# Swapping side chains on a minibinder for Spiroplasma L7Ae

The target is a putative 50S ribosomal protein L7Ae from Spiroplasma, and the binder is a 94-residue minibinder.

Target sequence: MDEKGYNYLGLAMKARKISTGSTLLEQIKKKKVFLVLSVKTMGQTQEKRFSQKCFFYQIPYFNLLNETTLYEKLGINNIKVFGITDINLAKQIIGLITM

Starting binder: QAPADDEEEEELLALFPSKEEEQAAYRLRFMISVARLSGKPPDLEEVRRALRFLAENSPPGYRAVKRLLESSDYDDGLLEKFKEIADEIEAERA

Predicted starting complex, target first:
């Protein structure tokens, strides 16, 4: 994902359109999440857990974020998985991933 | 959180009993999900290959994924192409 993608992720965070941590799986179940992104260094067990949930709920999932870039661009160092809860922001981000 | 989301995990495992079947379903799901949000068609040969594999090895998984394809909000041309692929696979196996 390029610099524009990380900028959109930052916009989503500022707009409070991000689900993380312990509530993300519940928000996925409630169909409030339209895109899930995880860091490449995420452990295999947790990666599988989220990919399985995203499969079941038909949510695009990408294991492609760089932890260093998250820190340098957005000041993030403790969050390894992000759910985008706004459909328009999700469309913008996925368009940048699939270019 | 105790016995957790075991029900949902069991549902997933029942659809795809082997790792190879699980991987085929994931590739297909990712391609479909990306196509739904991006408006770009998926690679139809990859769709065909994954669907054929599932039909041969996991009929319940095949049916679940086929239903996802049929419920898509894609344009009619793409939906028709998905149906043609499924019809071909089912005819091959009849």
């Amino acid at each position: 994902m390029d610099e524009k993608g990380y900028n959109y992720l930052g916009l989503a965070m500022k707009a409070r359109k991000i689900s993380t941590g312990s509530t993300l799986l519940e928000q996925i179940k409630k169909k409030k999440v339209f895109l899930v992104l995880s860091v490449k260094t995420m452990g295999q067990t947790q990666e599988k857990r989220f990919s399985q949930k995203c499969f079941f709920y038909q949510i695009p999932y990408f294991n492609l974020l760089n932890e260093t870039t998250l820190y340098e661009k957005l000041g993030i160092n403790n969050i390894k998985v992000f759910g985008i809860t706004d459909i328009n922001l999700a469309k913008q981000i996925i368009g940048l991933i699939t270019m | 959180q105790a016995p957790a989301d075991d029900e949902e995990e069991e549902e997933l495992l029942a659809l795809f009993p082997s790792k190879e079947e699980e991987q085929a379903a994931y590739r297909l799901r990712f391609m479909i999900s990306v196509a739904r949000l991006s408006g770009k068609p998926p690679d139809l040969e990859e769709v065909r290959r994954a669907l054929r594999f599932l039909a041969e090895n996991s009929p319940p998984g095949y049916r679940a994924v086929k239903r996802l394809l049929e419920s898509s909000d894609y344009d009619d041309g793409l939906l028709e192409k998905f149906k043609e692929i499924a019809d071909e696979i089912e005819a091959e196996r009849a």

The site runs from the target's helical Phe55 and Phe56, through a loop containing Pro60, to a strand bearing Phe62 and a helix bearing Ile94. The binder meets it mainly with its first two helices.

Every structure and outcome here is computed, and none has been measured in the lab. Each trial makes one or more swaps in the reference, the best design so far. Swapped residues always belong to the binder, and the partners they touch belong to the target.

## Trial 1: A25P

Ala25, in helix 2, rests against the target's Phe55. Does A25P strengthen binding?

Prediction: No, binding gets weaker, and the model finds no convincing bound arrangement. Proline lacks a backbone NH and may distort the helix beside Phe55.

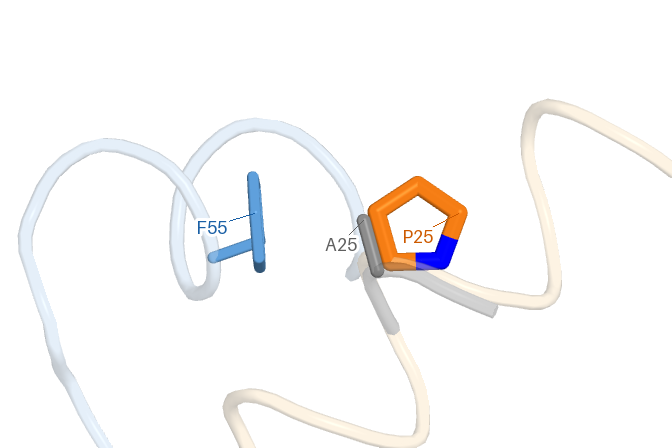
A25P beside target Phe55, with the old side chain in gray, the new one in orange and target residues in blue. Dashes in these pictures mark polar contacts in a single prediction; the description keeps to bonds found in a majority of the models.

## Trial 2: K40R

Lys40, in the loop after helix 2, only grazes the target's Met99. Does K40R leave the target more firmly bound?

Prediction: Yes, more firmly. Arg40 hydrogen-bonds to both the backbone and side chain of target Thr98, probably helped by its longer reach and branched set of donors. Elsewhere, binder Arg29 gains a hydrogen bond to target Gln58, while binder Phe16 eases away from Phe55. K40R joins the reference.

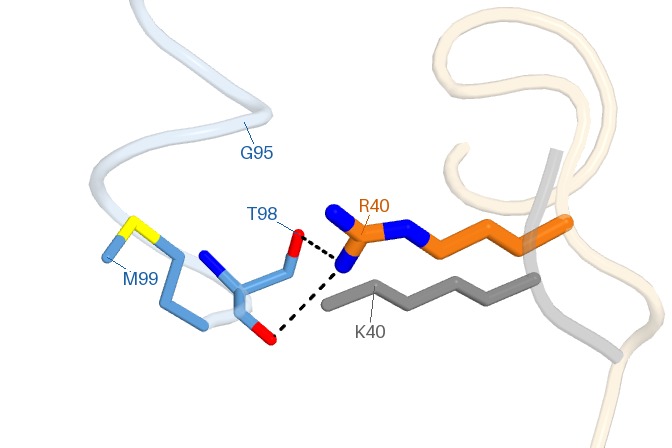
K40R with target Gly95, Thr98 and Met99.

## Trial 3: D6I/I32S/S33V/L37Q

Asp6, in helix 1, forms salt bridges with target Lys29 and Lys53. On helix 2, Ile32 brushes Gln58, Ser33 lies against Gln58, Ile59 and Pro60, and Leu37 fills a patch including Pro60, Ala90 and Ile94. Is D6I/I32S/S33V/L37Q likely to strengthen binding?

Prediction: No, it probably weakens it greatly, and no reliable complex emerges. Losing the acid and putting an amide on a greasy patch could both hurt, but the swaps cannot be separated.

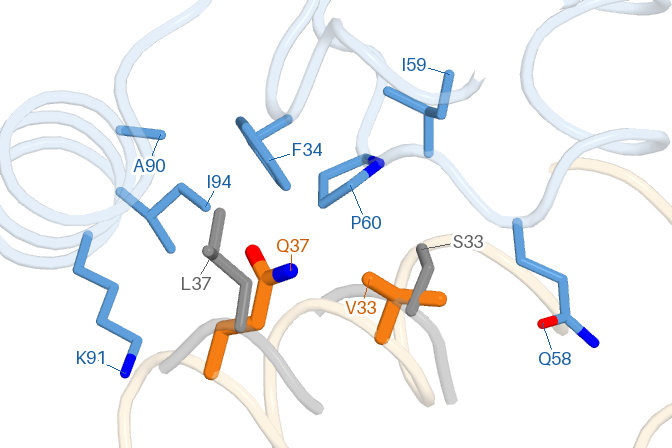
L37Q and S33V near target Gln58, Pro60, Ala90 and Ile94.

## Trial 4: E8F/E9M/F16M/R40H

Glu8 and Glu9, in helix 1, lean on target Phe56, and Glu9 also pairs with Lys53. The loop residue Phe16 skims Phe55, and Arg40 holds Thr98. Would E8F/E9M/F16M/R40H disrupt binding?

Prediction: Yes, severely, leaving the binder's placement uncertain. Methionine cannot form Glu9's salt bridge, and histidine may be too short for Thr98, though neither is tested alone.

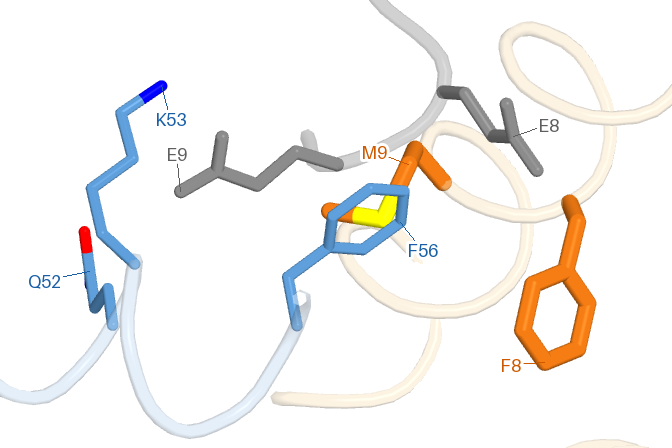
E9M and E8F, overlaid on the reference pose, with target Gln52, Lys53 and Phe56.

## Trial 5: A25V/F30Q/S33Y

Along helix 2, Ala25 meets target Phe55, Phe30 meets Phe62, and Ser33 meets the loop from Gln58 to Pro60. Does A25V/F30Q/S33Y strengthen binding?

Prediction: No, binding gets much weaker, with no dependable docking. Valine and tyrosine add bulk where small residues lie against the target, so crowding is plausible. The trial gives no separate verdict on any swap.

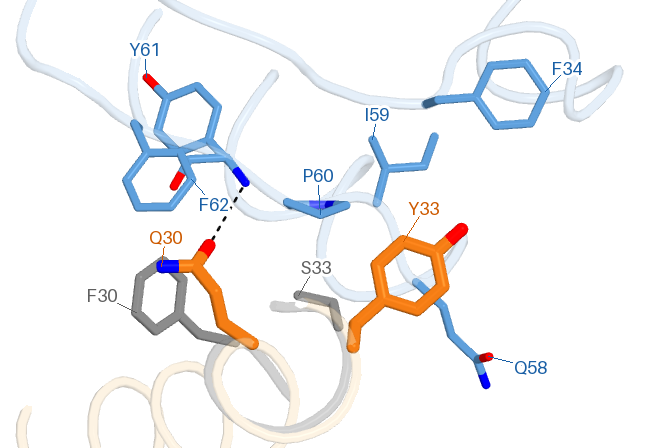
S33Y and F30Q with target Gln58, Pro60, Tyr61 and Phe62.

## Trial 6: L12K/R29H

Leu12, in helix 1, sits against target Phe55 and Phe56. Arg29, in helix 2, hydrogen-bonds to their backbone and to Gln58. Does L12K/R29H give a firmer hold than the reference?

Prediction: No, a far looser one, and the model cannot settle on a complex. A charged lysine seems a poor partner for these aromatic rings, although the histidine may also contribute.

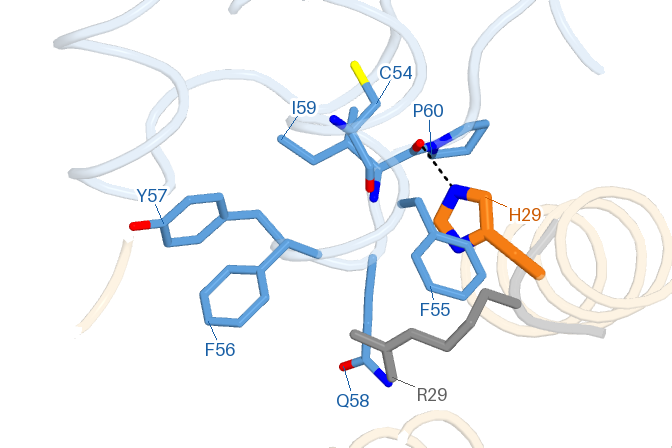
R29H beside target Phe55, Phe56 and Gln58.

## Trial 7: E8K/F16W/A25L

Glu8 touches target Phe56, while Phe16 lightly contacts Phe55 and Ala25 sits snugly against it. Is E8K/F16W/A25L likely to strengthen binding?

Prediction: No, it probably weakens it sharply, and no trustworthy arrangement appears. The larger side chains may overfill the space around Phe55, and the charge reversal could add to the cost.

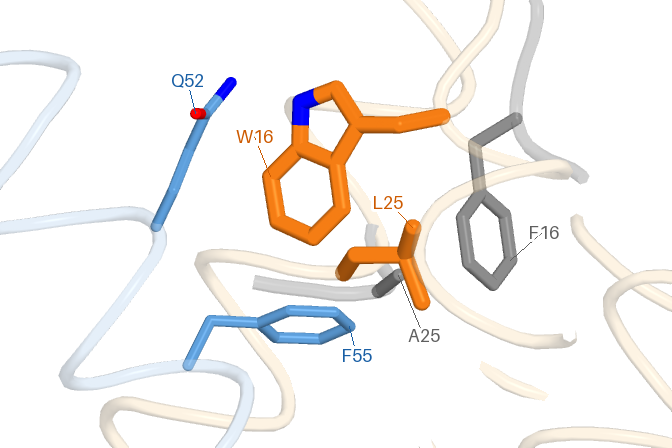
F16W and A25L, overlaid on the reference pose, with target Gln52 and Phe55.

## Trial 8: E9N/R36S

Glu9 lies along target Lys53 and Phe56, forming a salt bridge with the lysine. Arg36, in helix 2, has no lasting partner on the target. Would E9N/R36S disrupt binding?

Prediction: Yes, badly, and the binding mode becomes unclear. The shorter, neutral asparagine is the likelier cause, though an indirect effect of R36S remains possible.

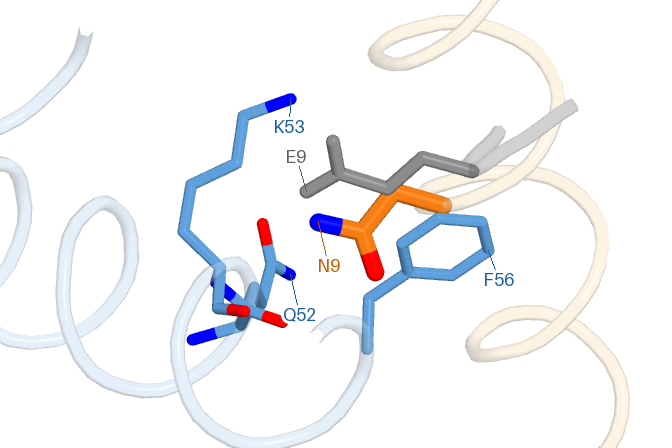
E9N with target Gln52, Lys53 and Phe56.

## Trial 9: L13F/L37F

Leu13, in helix 1, contacts target Gln52 and Phe55. Leu37 nestles among Leu35, Pro60, Ala90, Lys91 and Ile94. Does L13F/L37F strengthen binding?

Prediction: No, binding gets much weaker, without a credible complex. Both positions stay hydrophobic, which points to size or shape: a rigid ring may not fit at one or both.

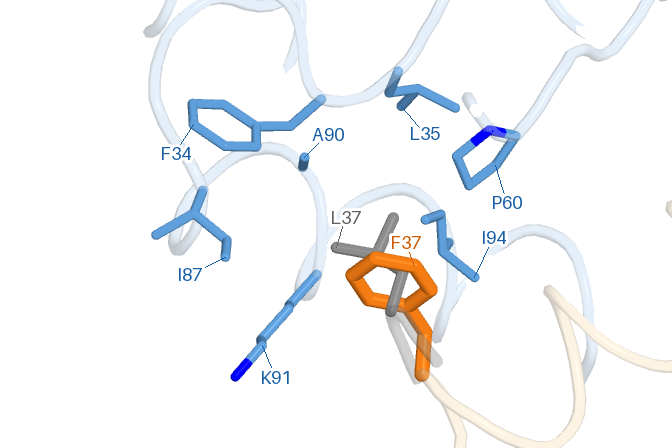
L37F among target Leu35, Pro60, Ala90, Lys91 and Ile94.

## Trial 10: E9G/R40K

Glu9 engages target Lys53 and Phe56, and Arg40 hydrogen-bonds to Thr98. Is the target held more firmly after E9G/R40K?

Prediction: No, far less firmly, and the model cannot place the binder with confidence. R40K merely restores the starting residue, so suspicion falls on glycine, which removes Glu9's side chain and tends to loosen helices.

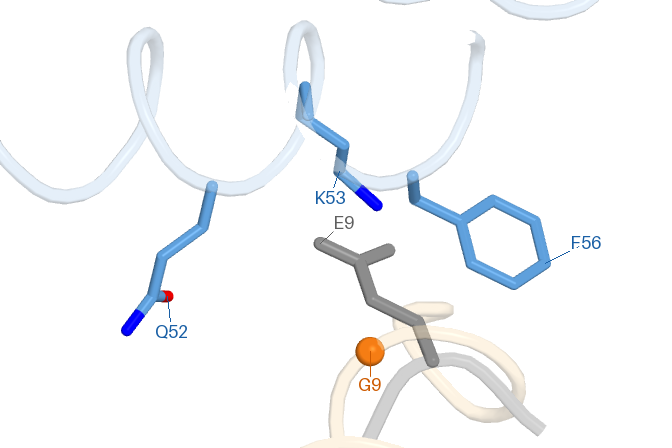
E9G, overlaid on the reference pose, with target Gln52, Lys53 and Phe56.

## Trial 11: E9W

Glu9 offers its carbon chain to target Phe56 and its charge to Lys53. Is E9W alone likely to strengthen binding?

Prediction: No, it probably weakens it drastically, with no well-defined complex. This isolates position 9. Methionine, asparagine, glycine and tryptophan differ widely in size but all lack a negative charge, suggesting that the salt bridge matters.

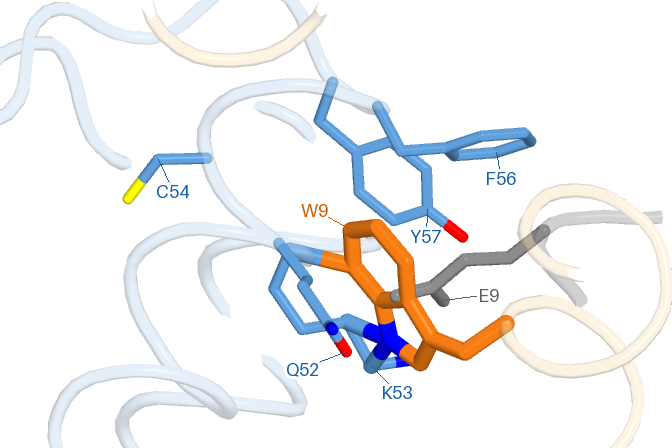
E9W with target Lys53, Phe56 and Tyr57.

## Trial 12: D6N/E8L/L13M/R40P

Asp6 pairs with target Lys29 and Lys53, Glu8 touches Phe56, Leu13 meets Gln52 and Phe55, and Arg40 bonds to Thr98. Would D6N/E8L/L13M/R40P disrupt binding?

Prediction: Yes, heavily, and no persuasive docking remains. The swaps remove polar anchors at opposite ends of the site, which may explain the loss, but their individual shares are unknown.

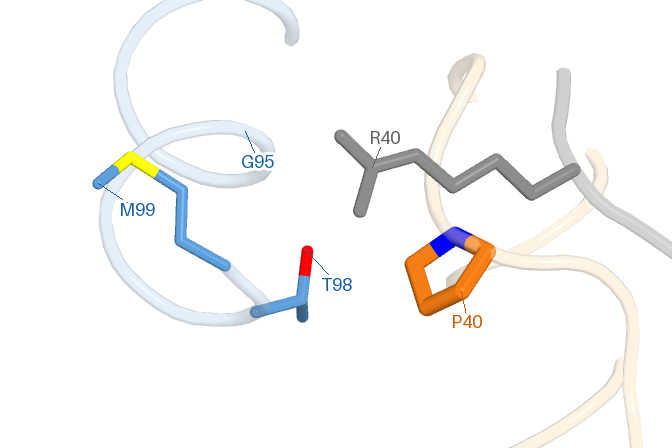
R40P with target Gly95, Thr98 and Met99.

## Trial 13: S38M

Ser38, in helix 2, makes only glancing contact with target Ile94. Does S38M strengthen binding?

Prediction: No, binding stays about the same. Met38 reaches Lys91 and Ile94, but binder Val34 loses Ile94, and binder Phe30 trades Phe62 for Cys54, Phe55 and Tyr61. Gains and losses may cancel, and the reference keeps Ser38.

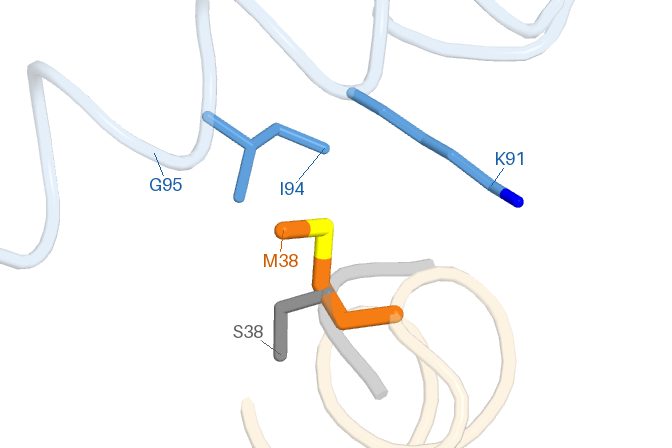
S38M with target Lys91, Ile94 and Gly95.

## Trial 14: E8D/L12Q/L37Q

Glu8 rests on target Phe56, Leu12 on Phe55 and Phe56, and Leu37 on the patch around Pro60 and Ile94. Does E8D/L12Q/L37Q tighten the binder's grip?

Prediction: No, the grip is far weaker and the bound position uncertain. Turning both leucines polar probably sacrifices hydrophobic packing, although the shorter acid at position 8 cannot be ruled out.

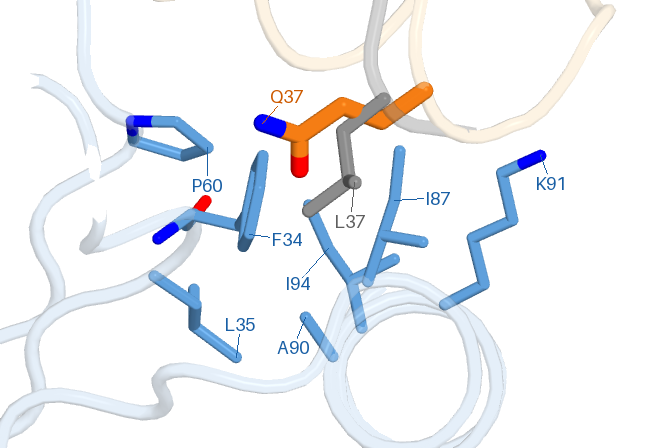
L37Q, overlaid on the reference pose, with target Leu35, Pro60, Ala90 and Ile94.

## Trial 15: R29T/L37V

Arg29 hydrogen-bonds to target Gln58 and the backbone of Phe55 and Phe56. Leu37 contacts Leu35, Pro60, Ala90, Lys91 and Ile94. Is R29T/L37V likely to strengthen binding?

Prediction: Yes, and by a large margin. Thr29 gives up those hydrogen bonds but stays against Phe55, while Val37 keeps Pro60, Ala90 and Ile94. Binder Phe16 returns to Phe55, Val34 shifts from Ile94 to Pro60, and Leu68 gains a backbone hydrogen bond with Gln58.

Smaller side chains may let helix 2 seat better, with valine preserving the greasy character that glutamine lacks and avoiding phenylalanine's bulk. The swaps share the credit, and both join the reference.

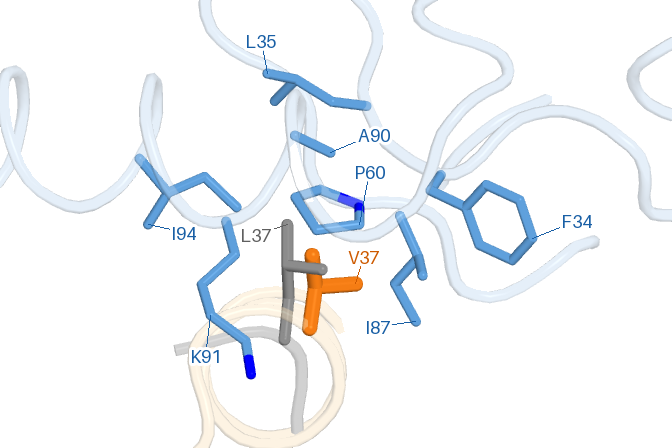
L37V with target Pro60, Ala90 and Ile94.

## Trial 16: Y26F/S33A/L68N

Tyr26, in helix 2, covers target Ser51, Gln52 and Phe55, and Ser33 lies along Gln58 to Pro60. Leu68, in helix 4, touches Phe56 and Gln58, with a backbone hydrogen bond to the latter. Would Y26F/S33A/L68N disrupt binding?

Prediction: No, it enhances binding. Phe26 keeps the same partners, Ala33 stays on Ile59 and Pro60, and Asn68 retains the hydrogen bond while shedding leucine's packing. Binder Thr29 now reaches Gln58 too.

Dropping hydroxyls at positions 26 and 33 may make burial cheaper, and alanine favors helices without the bulk of valine or tyrosine. No swap is isolated, and all three carry forward.

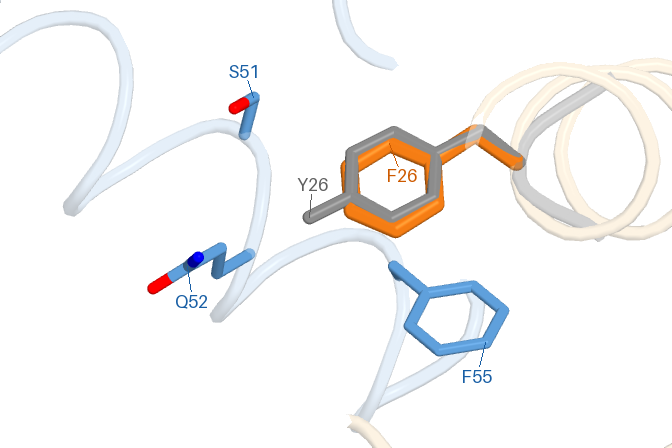
Y26F with target Ser51, Gln52 and Phe55.

## Trial 17: E10R/F30Q/L69V/D76R

Phe30 leans on target Phe62, and Leu69, in helix 4, just brushes Gln58. Glu10 in helix 1 and Asp76 in helix 5 make no persistent target contact. Does E10R/F30Q/L69V/D76R strengthen binding?

Prediction: Yes, it strengthens binding. Gln30 lies against Pro60 and Tyr61 and hydrogen-bonds to Tyr61's backbone. Val69 still only brushes Gln58, and neither arginine finds a steady partner. Binder Tyr74 gains packing and a hydrogen bond with Gln58, while binder Asp5 loses its bond to Tyr57.

An amide suits exposed strand backbone, so Gln30 is a plausible contributor, though untested alone. Its poor showing in trial 5 may reflect the accompanying swaps or the earlier reference. All four swaps are kept.

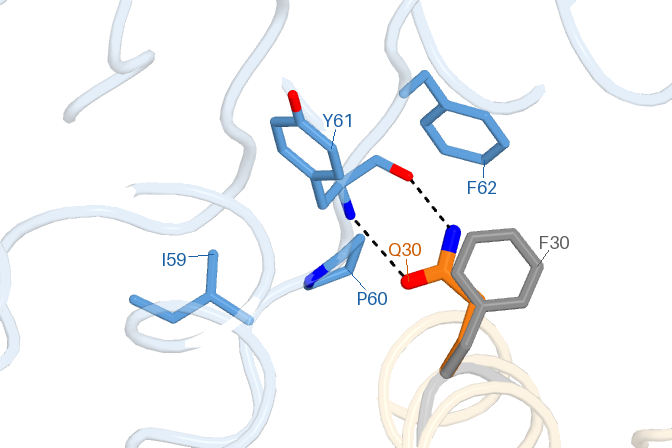
F30Q with target Ile59, Pro60, Tyr61 and Phe62.

## The final design

The best design overall is that of trial 17, carrying E10R/Y26F/R29T/F30Q/S33A/L37V/K40R/L68N/L69V/D76R. It is predicted to bind far better than the start, with a confidently modelled interface.

Final binder: QAPADDEEERELLALFPSKEEEQAAFRLTQMIAVARVSGRPPDLEEVRRALRFLAENSPPGYRAVKRNVESSDYDRGLLEKFKEIADEIEAERA

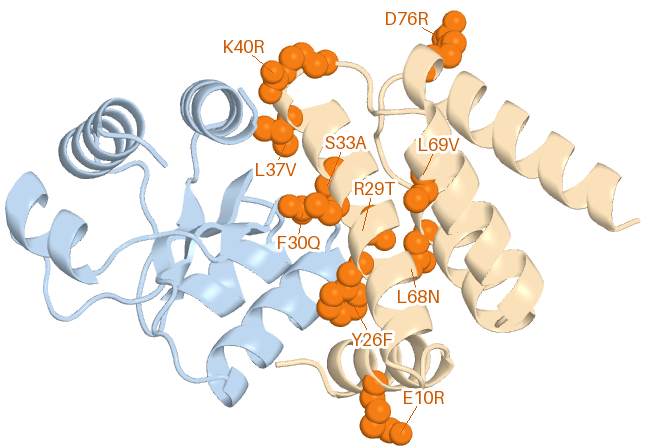
The final complex, with the target in pale blue, the binder in pale orange and side chains that differ from the start as orange spheres.

## What this target wants

The predictions favor close, largely hydrophobic packing around the target's Phe55 and Phe56, supplied by binder Leu12, Leu13, Phe16, Ala25, Phe26 and Thr29. Farther along helix 2, they favor compact nonpolar residues, with Ala33, Val34 and Val37 meeting the surface around target Pro60, Phe62 and Ile94.

Polar contacts complete the modelled interface. Binder Glu9, the best-supported acid, pairs with target Lys53, while Asp6 pairs with Lys29 and Lys53, and Glu22 with Lys48. Binder Gln30 bonds to the Tyr61 backbone, Arg40 to Thr98, and Asn68, Ser72 and Tyr74 to Gln58.

The predictions argue against removing the acid at position 9 or placing proline at 25. More tentatively, since these swaps come in groups, they disfavor bulk at 25, 33 and 37 and polar residues at 12 and 37. Here, a close fit appears to count for more than a larger side chain.